Student: The target is a Uma2 family endonuclease from an Armatimonadota bacterium.

Target sequence: MAVVTQERPSADGGALRPAPPTRPAKERITFAEYMERERKSDIKHNFVDGVMEPAWGDVGGTVSGASFEHNLICKNLTLLFGNALYSSACETLGSDMRVEVSDNRLCYYPDLVIVCGDPQITPDECLQNPILIVEVLSSSTATKDRTTKSRQYRAINSLRHYVLVDQYEPLVEHYERQGDGKWVVGGEYDSLDDTWQLTVGTTVIAIPLAEIYRRVSFPENDPAEIEGE

Starting minibinder: MKYTYESILELAEEHPEAFRDVVESVDDFLEAVKEGYDAENEELMKYGLFAWKLRRLLFRMKVKIEDREDRREITRRLYEHFKRKALQ

This is the structural model for those sequences.
Amino acid sequence: MAVVTQERPSADGGALRPAPPTRPAKERITFAEYMERERKSDIKHNFVDGVMEPAWGDVGGTVSGASFEHNLICKNLTLLFGNALYSSACETLGSDMRVEVSDNRLCYYPDLVIVCGDPQITPDECLQNPILIVEVLSSSTATKDRTTKSRQYRAINSLRHYVLVDQYEPLVEHYERQGDGKWVVGGEYDSLDDTWQLTVGTTVIAIPLAEIYRRVSFPENDPAEIEGE
Amino acid sequence: MKYTYESILELAEEHPEAFRDVVESVDDFLEAVKEGYDAENEELMKYGLFAWKLRRLLFRMKVKIEDREDRREITRRLYEHFKRKALQ
Repeated sequence: MAVVTQERPSADGGALRPAPPTRPAKERITFAEYMERERKSDIKHNFVDGVMEPAWGDVGGTVSGASFEHNLICKNLTLLFGNALYSSACETLGSDMRVEVSDNRLCYYPDLVIVCGDPQITPDECLQNPILIVEVLSSSTATKDRTTKSRQYRAINSLRHYVLVDQYEPLVEHYERQGDGKWVVGGEYDSLDDTWQLTVGTTVIAIPLAEIYRRVSFPENDPAEIEGE
Repeated sequence: MKYTYESILELAEEHPEAFRDVVESVDDFLEAVKEGYDAENEELMKYGLFAWKLRRLLFRMKVKIEDREDRREITRRLYEHFKRKALQ
């Protein structure tokens, strides 16, 4: 007895199918698998809806760490916030603090994170309640991800401050959540002569941009062209 | 050299490929609003993205707008221009 299989006739437009991708779709894994792999990894990875992605660089291309200038800015910010908040109920944390934006779906490592009061830490060591996130901006491919990341971070109920710091010239963009949940520009600072003032928890902090950029060299050319973006 | 809104707009018309990424950031805003996100919050963040991409592009093109208020006004006018065109 033979089984006869009737092929589905091709629809008129079906003969012009797009070519399949030249590389396989990224593997989707469980959050438990992500955590196990991440604990053993020499580099940090974000977790985005089942996909484990390097936090820095492109796995398919040249992988590079953060620039020297990126590291200097992060160090300066850590010192400035750390000193200002030392006696407060707030903790200033670096890029090794994994933030879980949505339960078992979204994990990131922001460049700087501040939490106040009682930190909500999962058994997997993910922080859930930051009050402030800083991202130090780098090359153009990360920009689209930061657009999506910006929207995802804004969904964190505790978040009151989202801060973007450019590394190629003086620029600090401070977005602040209001009591009604709407976000506004808390400030835009684009000169080394500017001073950024904000309130974190109950502490008023004044940060000169010259201190954020202390000893930072600004390039004459856009490094994105040099880094292969 | 002095730059105005009109001179930067002319640059955009002369170099559409160079400005493509900047202009497309406006389209991302329109799509988010269609998906039901809060339009005011989305515009705030998307304007910021547009302004940042424009700063990066002008830096690569060696275009420096010296006056801070001119930079802000030119950026705002360019954003509104491309937003209007995207809605047509």

Tutor: Every structure and binding effect here comes from computation, not measurement.

Student: What happens with Arg55→Phe, in the binder's third helix?

Tutor: The predicted effect is negative, so the starting design remains the reference. Arg55 lies against the target's Glu169 and Leu171 and forms a salt bridge with Glu169. Phenylalanine still touches Glu169 but loses the bridge and the leucine contact. Although binder Arg71 takes up pairing with Glu169, this acidic spot seems to suit a positive side chain better than a neutral ring.

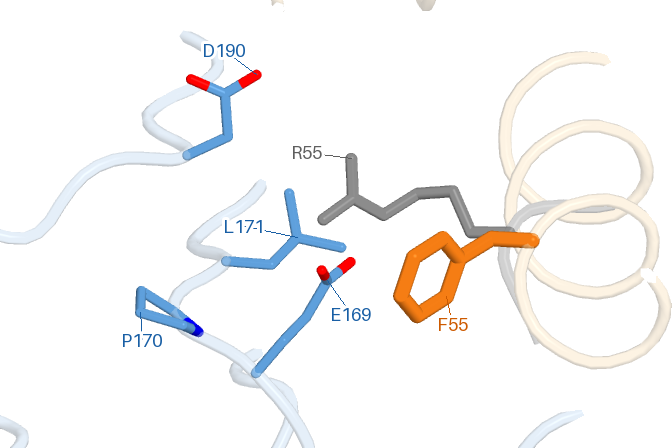
Arg55→Phe near target Glu169, Pro170, Leu171 and Asp190, with the old side chain gray, the new one orange and target residues blue. Throughout, dashed lines are the polar contacts of just the one model drawn; the description keeps to bonds found in a majority of the models.

Student: What about Tyr37→Glu, in a loop, together with Phe59→Arg in the third helix?

Tutor: This mutant has a positive predicted effect and becomes the reference. Tyr37 rests against the target's Arg151, which the glutamate only grazes. Phe59 lies along the target loop of Glu220, Asn221 and Asp222, whereas arginine hydrogen-bonds to the backbone of target Tyr168 and Pro219. Binder Lys62 also loses its hydrogen bond to target Asn221. A hydrogen-bond donor plausibly suits these acidic loops, but the substitutions come together, so neither can take the credit alone.

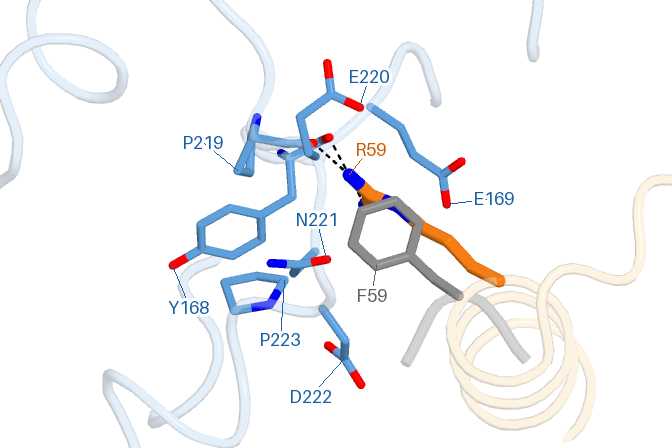
Phe59→Arg beside target Tyr168, Glu169 and the stretch from Pro219 to Pro223.

Student: And Glu69→Asp, in the fourth helix?

Tutor: The predicted effect is neutral, and the reference stays. Neither acid makes a lasting contact with the target, so shortening the side chain probably matters little. Elsewhere, binder Arg55 gains a hydrogen bond to the backbone of target Pro170, without evident benefit.

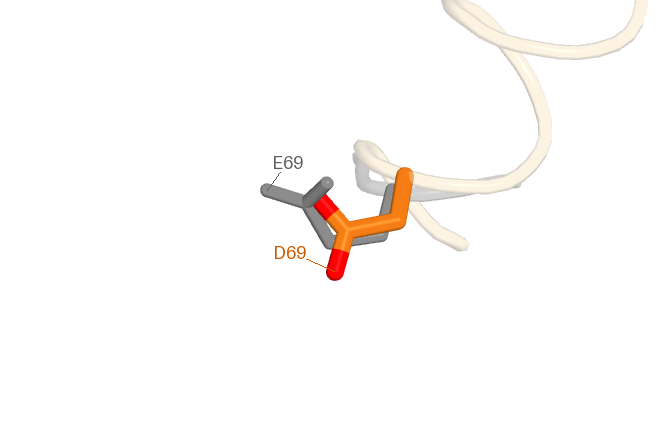
Glu69→Asp, with no target residue near enough to draw.

Student: How does Glu37→Asp compare?

Tutor: It makes essentially no difference to predicted binding and is not kept. Glutamate only brushes the target's Arg151, and the shorter aspartate has no stable partner. Binder Lys62 recovers its hydrogen bond to target Asn221. There seems to be little to lose by shortening this peripheral acid.

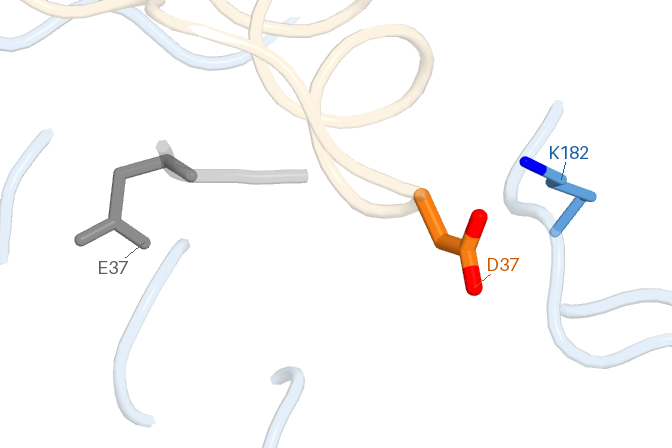
Glu37→Asp near target Lys182, with the old binder overlaid on the new pose.

Student: Suppose we combine Ser25→Val in the second helix with Glu42→Ile in the third.

Tutor: Together they have a neutral predicted effect, leaving the reference in place. Position 25 has no persistent target contact with either side chain. Glu42 forms a salt bridge with the target's Arg154, which isoleucine cannot replace. Binder Met45 gains contact with that arginine, while binder Asn41 loses its hold on target Trp183. The bridge looks dispensable here, though compensation within this double mutant is possible.

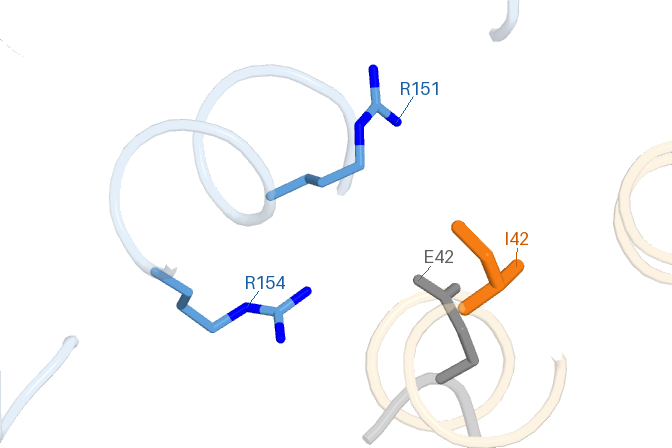
Glu42→Ile beside target Arg151 and Arg154.

Student: What does Leu44→Glu do, in the third helix?

Tutor: Its predicted effect is negative, and we keep the leucine. Leu44 nestles against the target's Tyr175, Trp183, Val184 and Val185, a largely hydrophobic patch on its strands. Glutamate keeps touching Tyr175 and Val185, hydrogen-bonds to the Val185 backbone and forms a salt bridge with target Arg154. But it gives up Trp183 and Val184, and binder Glu42 loses its own bridge to Arg154. The new polar contacts apparently do not repay the cost of putting a charge on this patch.

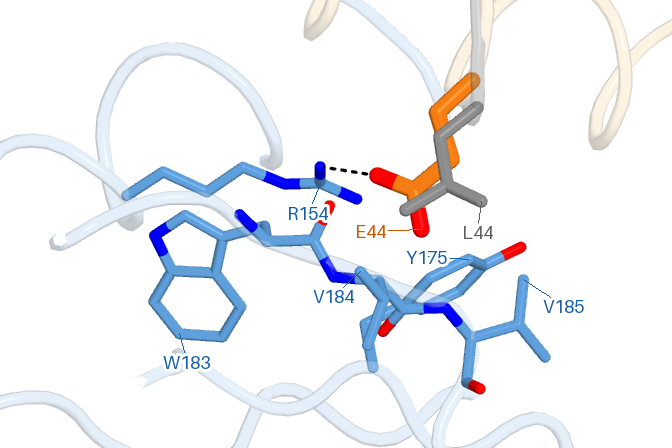
Leu44→Glu among target Arg154, Tyr175, Trp183, Val184 and Val185.

Student: And Lys46→Tyr, in the same helix?

Tutor: The predicted effect is positive, making this mutant the reference. Lys46 hardly reaches the target's Thr147, while tyrosine settles against it. The substitution also removes a positive charge that, in the starting design, sits close to target Arg151. Better packing and less repulsion could both contribute, even though neighboring binder residues shed some contacts.

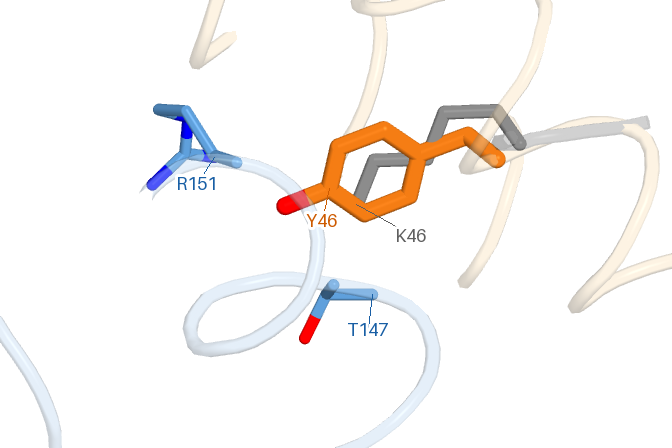
Lys46→Tyr beside target Thr147 and Arg151.

Student: One helical turn along, what about Leu49→Phe?

Tutor: Here the predicted effect is negative, so the reference is unchanged. Both side chains contact Thr143 and Arg146 on the target's helix. With phenylalanine, binder Trp52 loses its contact with target Ala142, although other contacts appear elsewhere. The larger ring may disturb the local fit, but the contacts do not settle the cause.

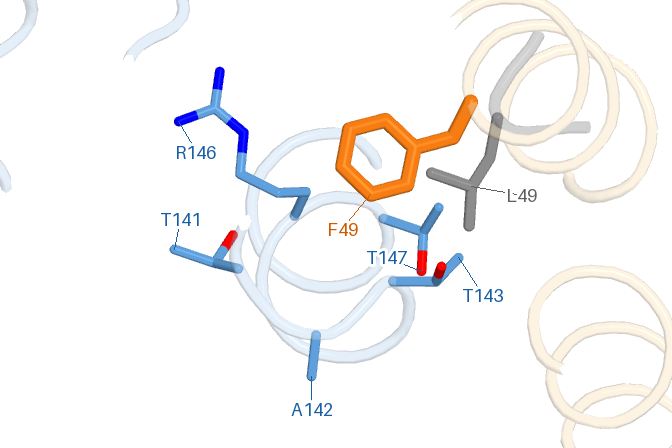
Leu49→Phe near target Ala142, Thr143, Arg146 and Thr147.

Student: How does Glu35→Lys, in the second helix, turn out?

Tutor: The predicted effect is negligible, and it is not carried forward. Neither residue engages the target consistently, which probably explains why reversing the charge is tolerated. Small changes elsewhere, including binder Glu42 touching target Arg151, bring no clear advantage.

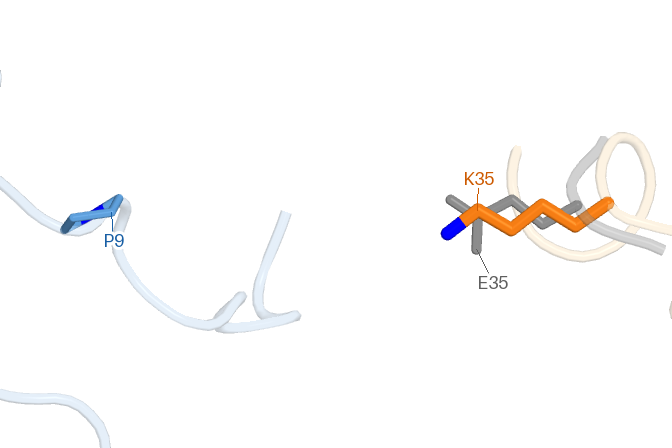
Glu35→Lys near target Pro9.

Student: What about Asn41→Asp, in the third helix?

Tutor: It is neutral in the predictions, so asparagine stays. In this reference, Asn41 only skims the target's Arg154 and Trp183. Aspartate makes a salt bridge with Arg154, but an exposed charge pair competes with water, which may be why it adds so little.

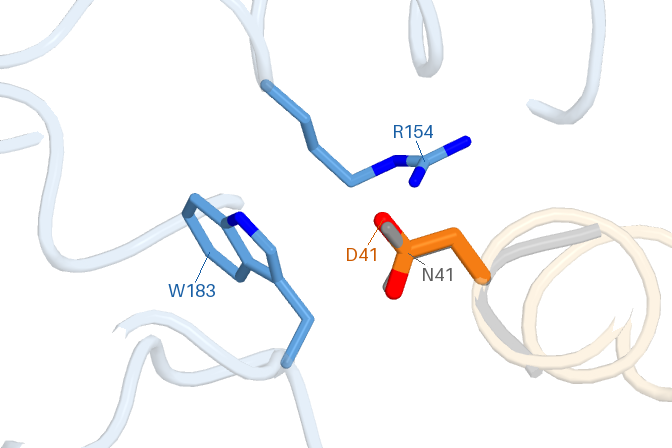
Asn41→Asp beside target Arg154 and Trp183.

Student: And Leu44→Ala?

Tutor: That has a negative predicted effect and is dropped. The reference's leucine contacts the target's Tyr175, Trp183 and Val184, while alanine reaches only Tyr175. A methyl group seems too small to cover the hydrophobic patch, and new contacts elsewhere in the binder do not make up for it.

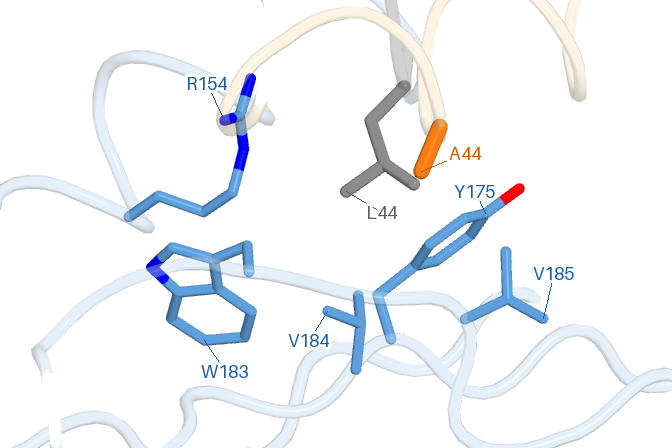
Leu44→Ala facing target Arg154, Tyr175, Trp183, Val184 and Val185.

Student: What happens next door with Met45→Phe?

Tutor: The mutant shows a positive predicted effect and takes over as the reference. Met45 runs along the target's helix, touching Thr147, Ser150, Arg151 and Arg154. Phenylalanine keeps Ser150 and Arg154 and trades the others for Tyr162, Tyr175 and Trp183 on the target's strands. Binder Asn41 also settles against Arg154 and Trp183. A rigid, flat ring probably fits well among these aromatic residues, spanning the space between helix and sheet.

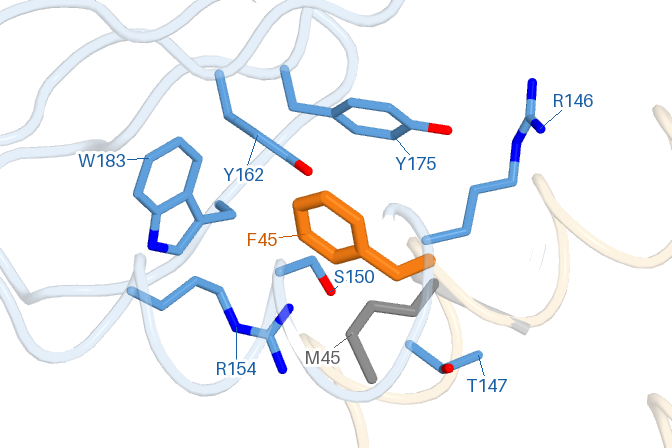
Met45→Phe among target Ser150, Arg154, Tyr162, Tyr175 and Trp183.

Student: How about Leu44→Phe?

Tutor: The predicted effect is strongly negative, and leucine is retained. Phenylalanine touches the same target residues as leucine: Tyr175, Trp183, Val184 and Val185. However, binder Asn41 loses its contacts with target Arg154 and Trp183, including a hydrogen bond to the Trp183 backbone. The bulkier ring may push this end of the helix away. Taken with glutamate and alanine, this suggests that position 44 needs both hydrophobic character and a size close to leucine's.

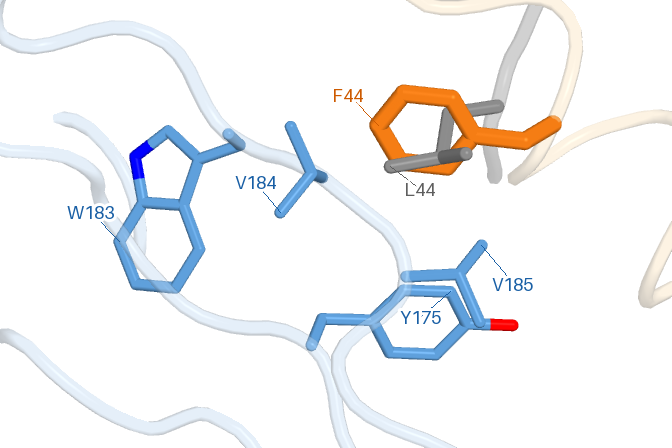
Leu44→Phe against target Tyr175, Trp183, Val184 and Val185.

Student: What does Arg71→Asp do, in the fourth helix?

Tutor: Its predicted effect is large and negative, so the reference stands. Arg71 forms a salt bridge with the target's Asp190, while aspartate finds no lasting partner. The binder shifts on the target, and its Asn41 and Glu42 lose contacts as well. The target's Glu188, Asp190 and Asp194 make this region acidic, so the reversal probably replaces attraction with repulsion.

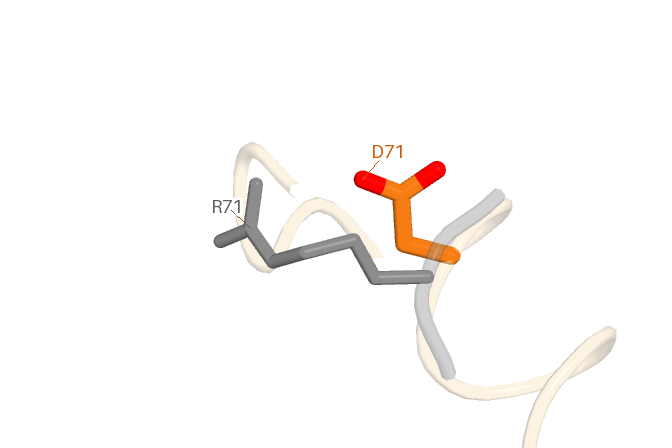
Arg71→Asp, with the old binder overlaid on the new pose and no target residue close enough to show.

Student: What about Asn41→Asp now that Phe45 is present?

Tutor: The predicted effect is again neutral, and we keep the reference. Asn41 now contacts the target's Arg154 and Trp183 and hydrogen-bonds to the Trp183 backbone. Aspartate preserves the tryptophan contacts but not the arginine one, while binder Asp38 gains a salt bridge to target Lys182. Either small polar side chain appears adequate here.

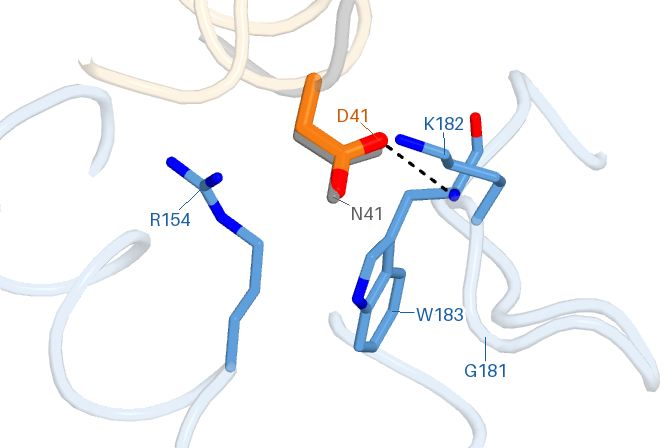
Asn41→Asp near target Arg154, Gly181, Lys182 and Trp183.

Student: And Phe45→Gln together with Tyr46→His?

Tutor: For this pair the predicted effect is negative, and neither is adopted. Glutamine leaves the target's Tyr162, Tyr175 and Trp183, instead touching Thr147 and hydrogen-bonding to Arg154 and the Arg151 backbone. Histidine loses the contact Tyr46 makes with Thr147, and binder Asn41 lets go of Trp183. Hydrogen bonds seem a poor exchange for the lost packing, though we cannot divide the blame between the substitutions.

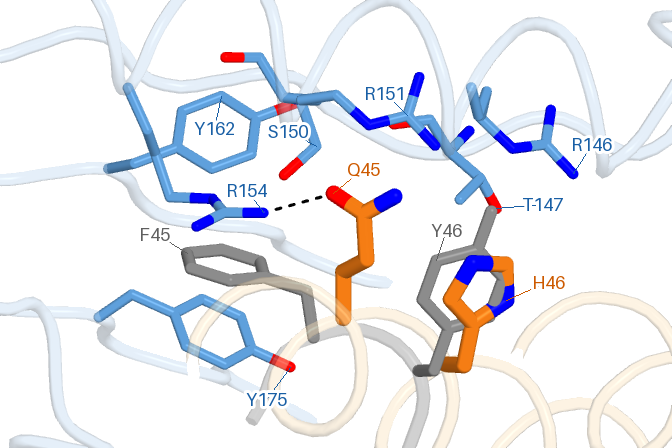
Phe45→Gln and Tyr46→His near target Thr147, Ser150, Arg151, Arg154, Tyr162 and Tyr175.

Student: Which design is best overall?

Tutor: The one carrying Tyr37→Glu, Phe59→Arg, Lys46→Tyr and Met45→Phe. Its predicted binding is far better than the starting design's, and its interface is modelled with confidence.

Final sequence: MKYTYESILELAEEHPEAFRDVVESVDDFLEAVKEGEDAENEELFYYGLFAWKLRRLLRRMKVKIEDREDRREITRRLYEHFKRKALQ

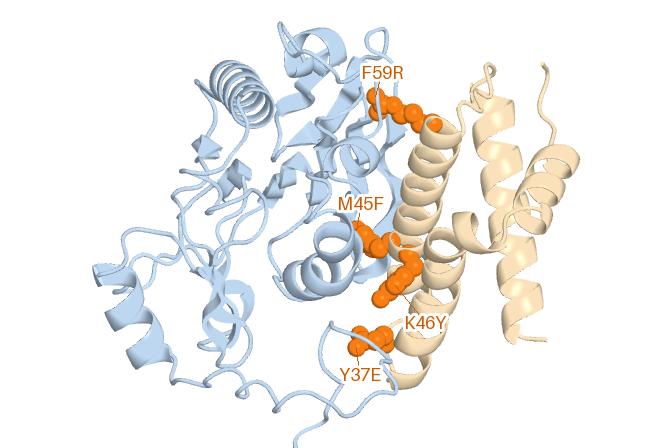
The final complex, with the target pale blue, the binder pale orange and side chains that differ from the start as orange spheres.

Student: So what does this target want from a binder?

Tutor: The predictions favor a closely fitted hydrophobic patch on the binder's third helix. That means leucine at 44 against target Tyr175, Trp183, Val184 and Val185, phenylalanine at 45 reaching the target's aromatic residues, tyrosine at 46 on target Thr147, and leucine at 49 beside target Thr143 and Arg146. Asparagine or aspartate serves at 41.

They also favor positive side chains facing the target's acidic regions, notably binder Arg55 at Glu169 and Arg71 at Asp190. Binder Arg59 bonds to the target backbone, though it arrives only in a paired substitution. Arginines at 56, 60, 68 and 72 add modelled salt bridges, but their importance is untested.

The predictions argue against phenylalanine at 44, 49 or 55, alanine or glutamate at 44, an acid at 71, and swapping both rings at 45 and 46 for more polar side chains. The charge reversal at 35 and the shorter acids at 37 and 69 matter little.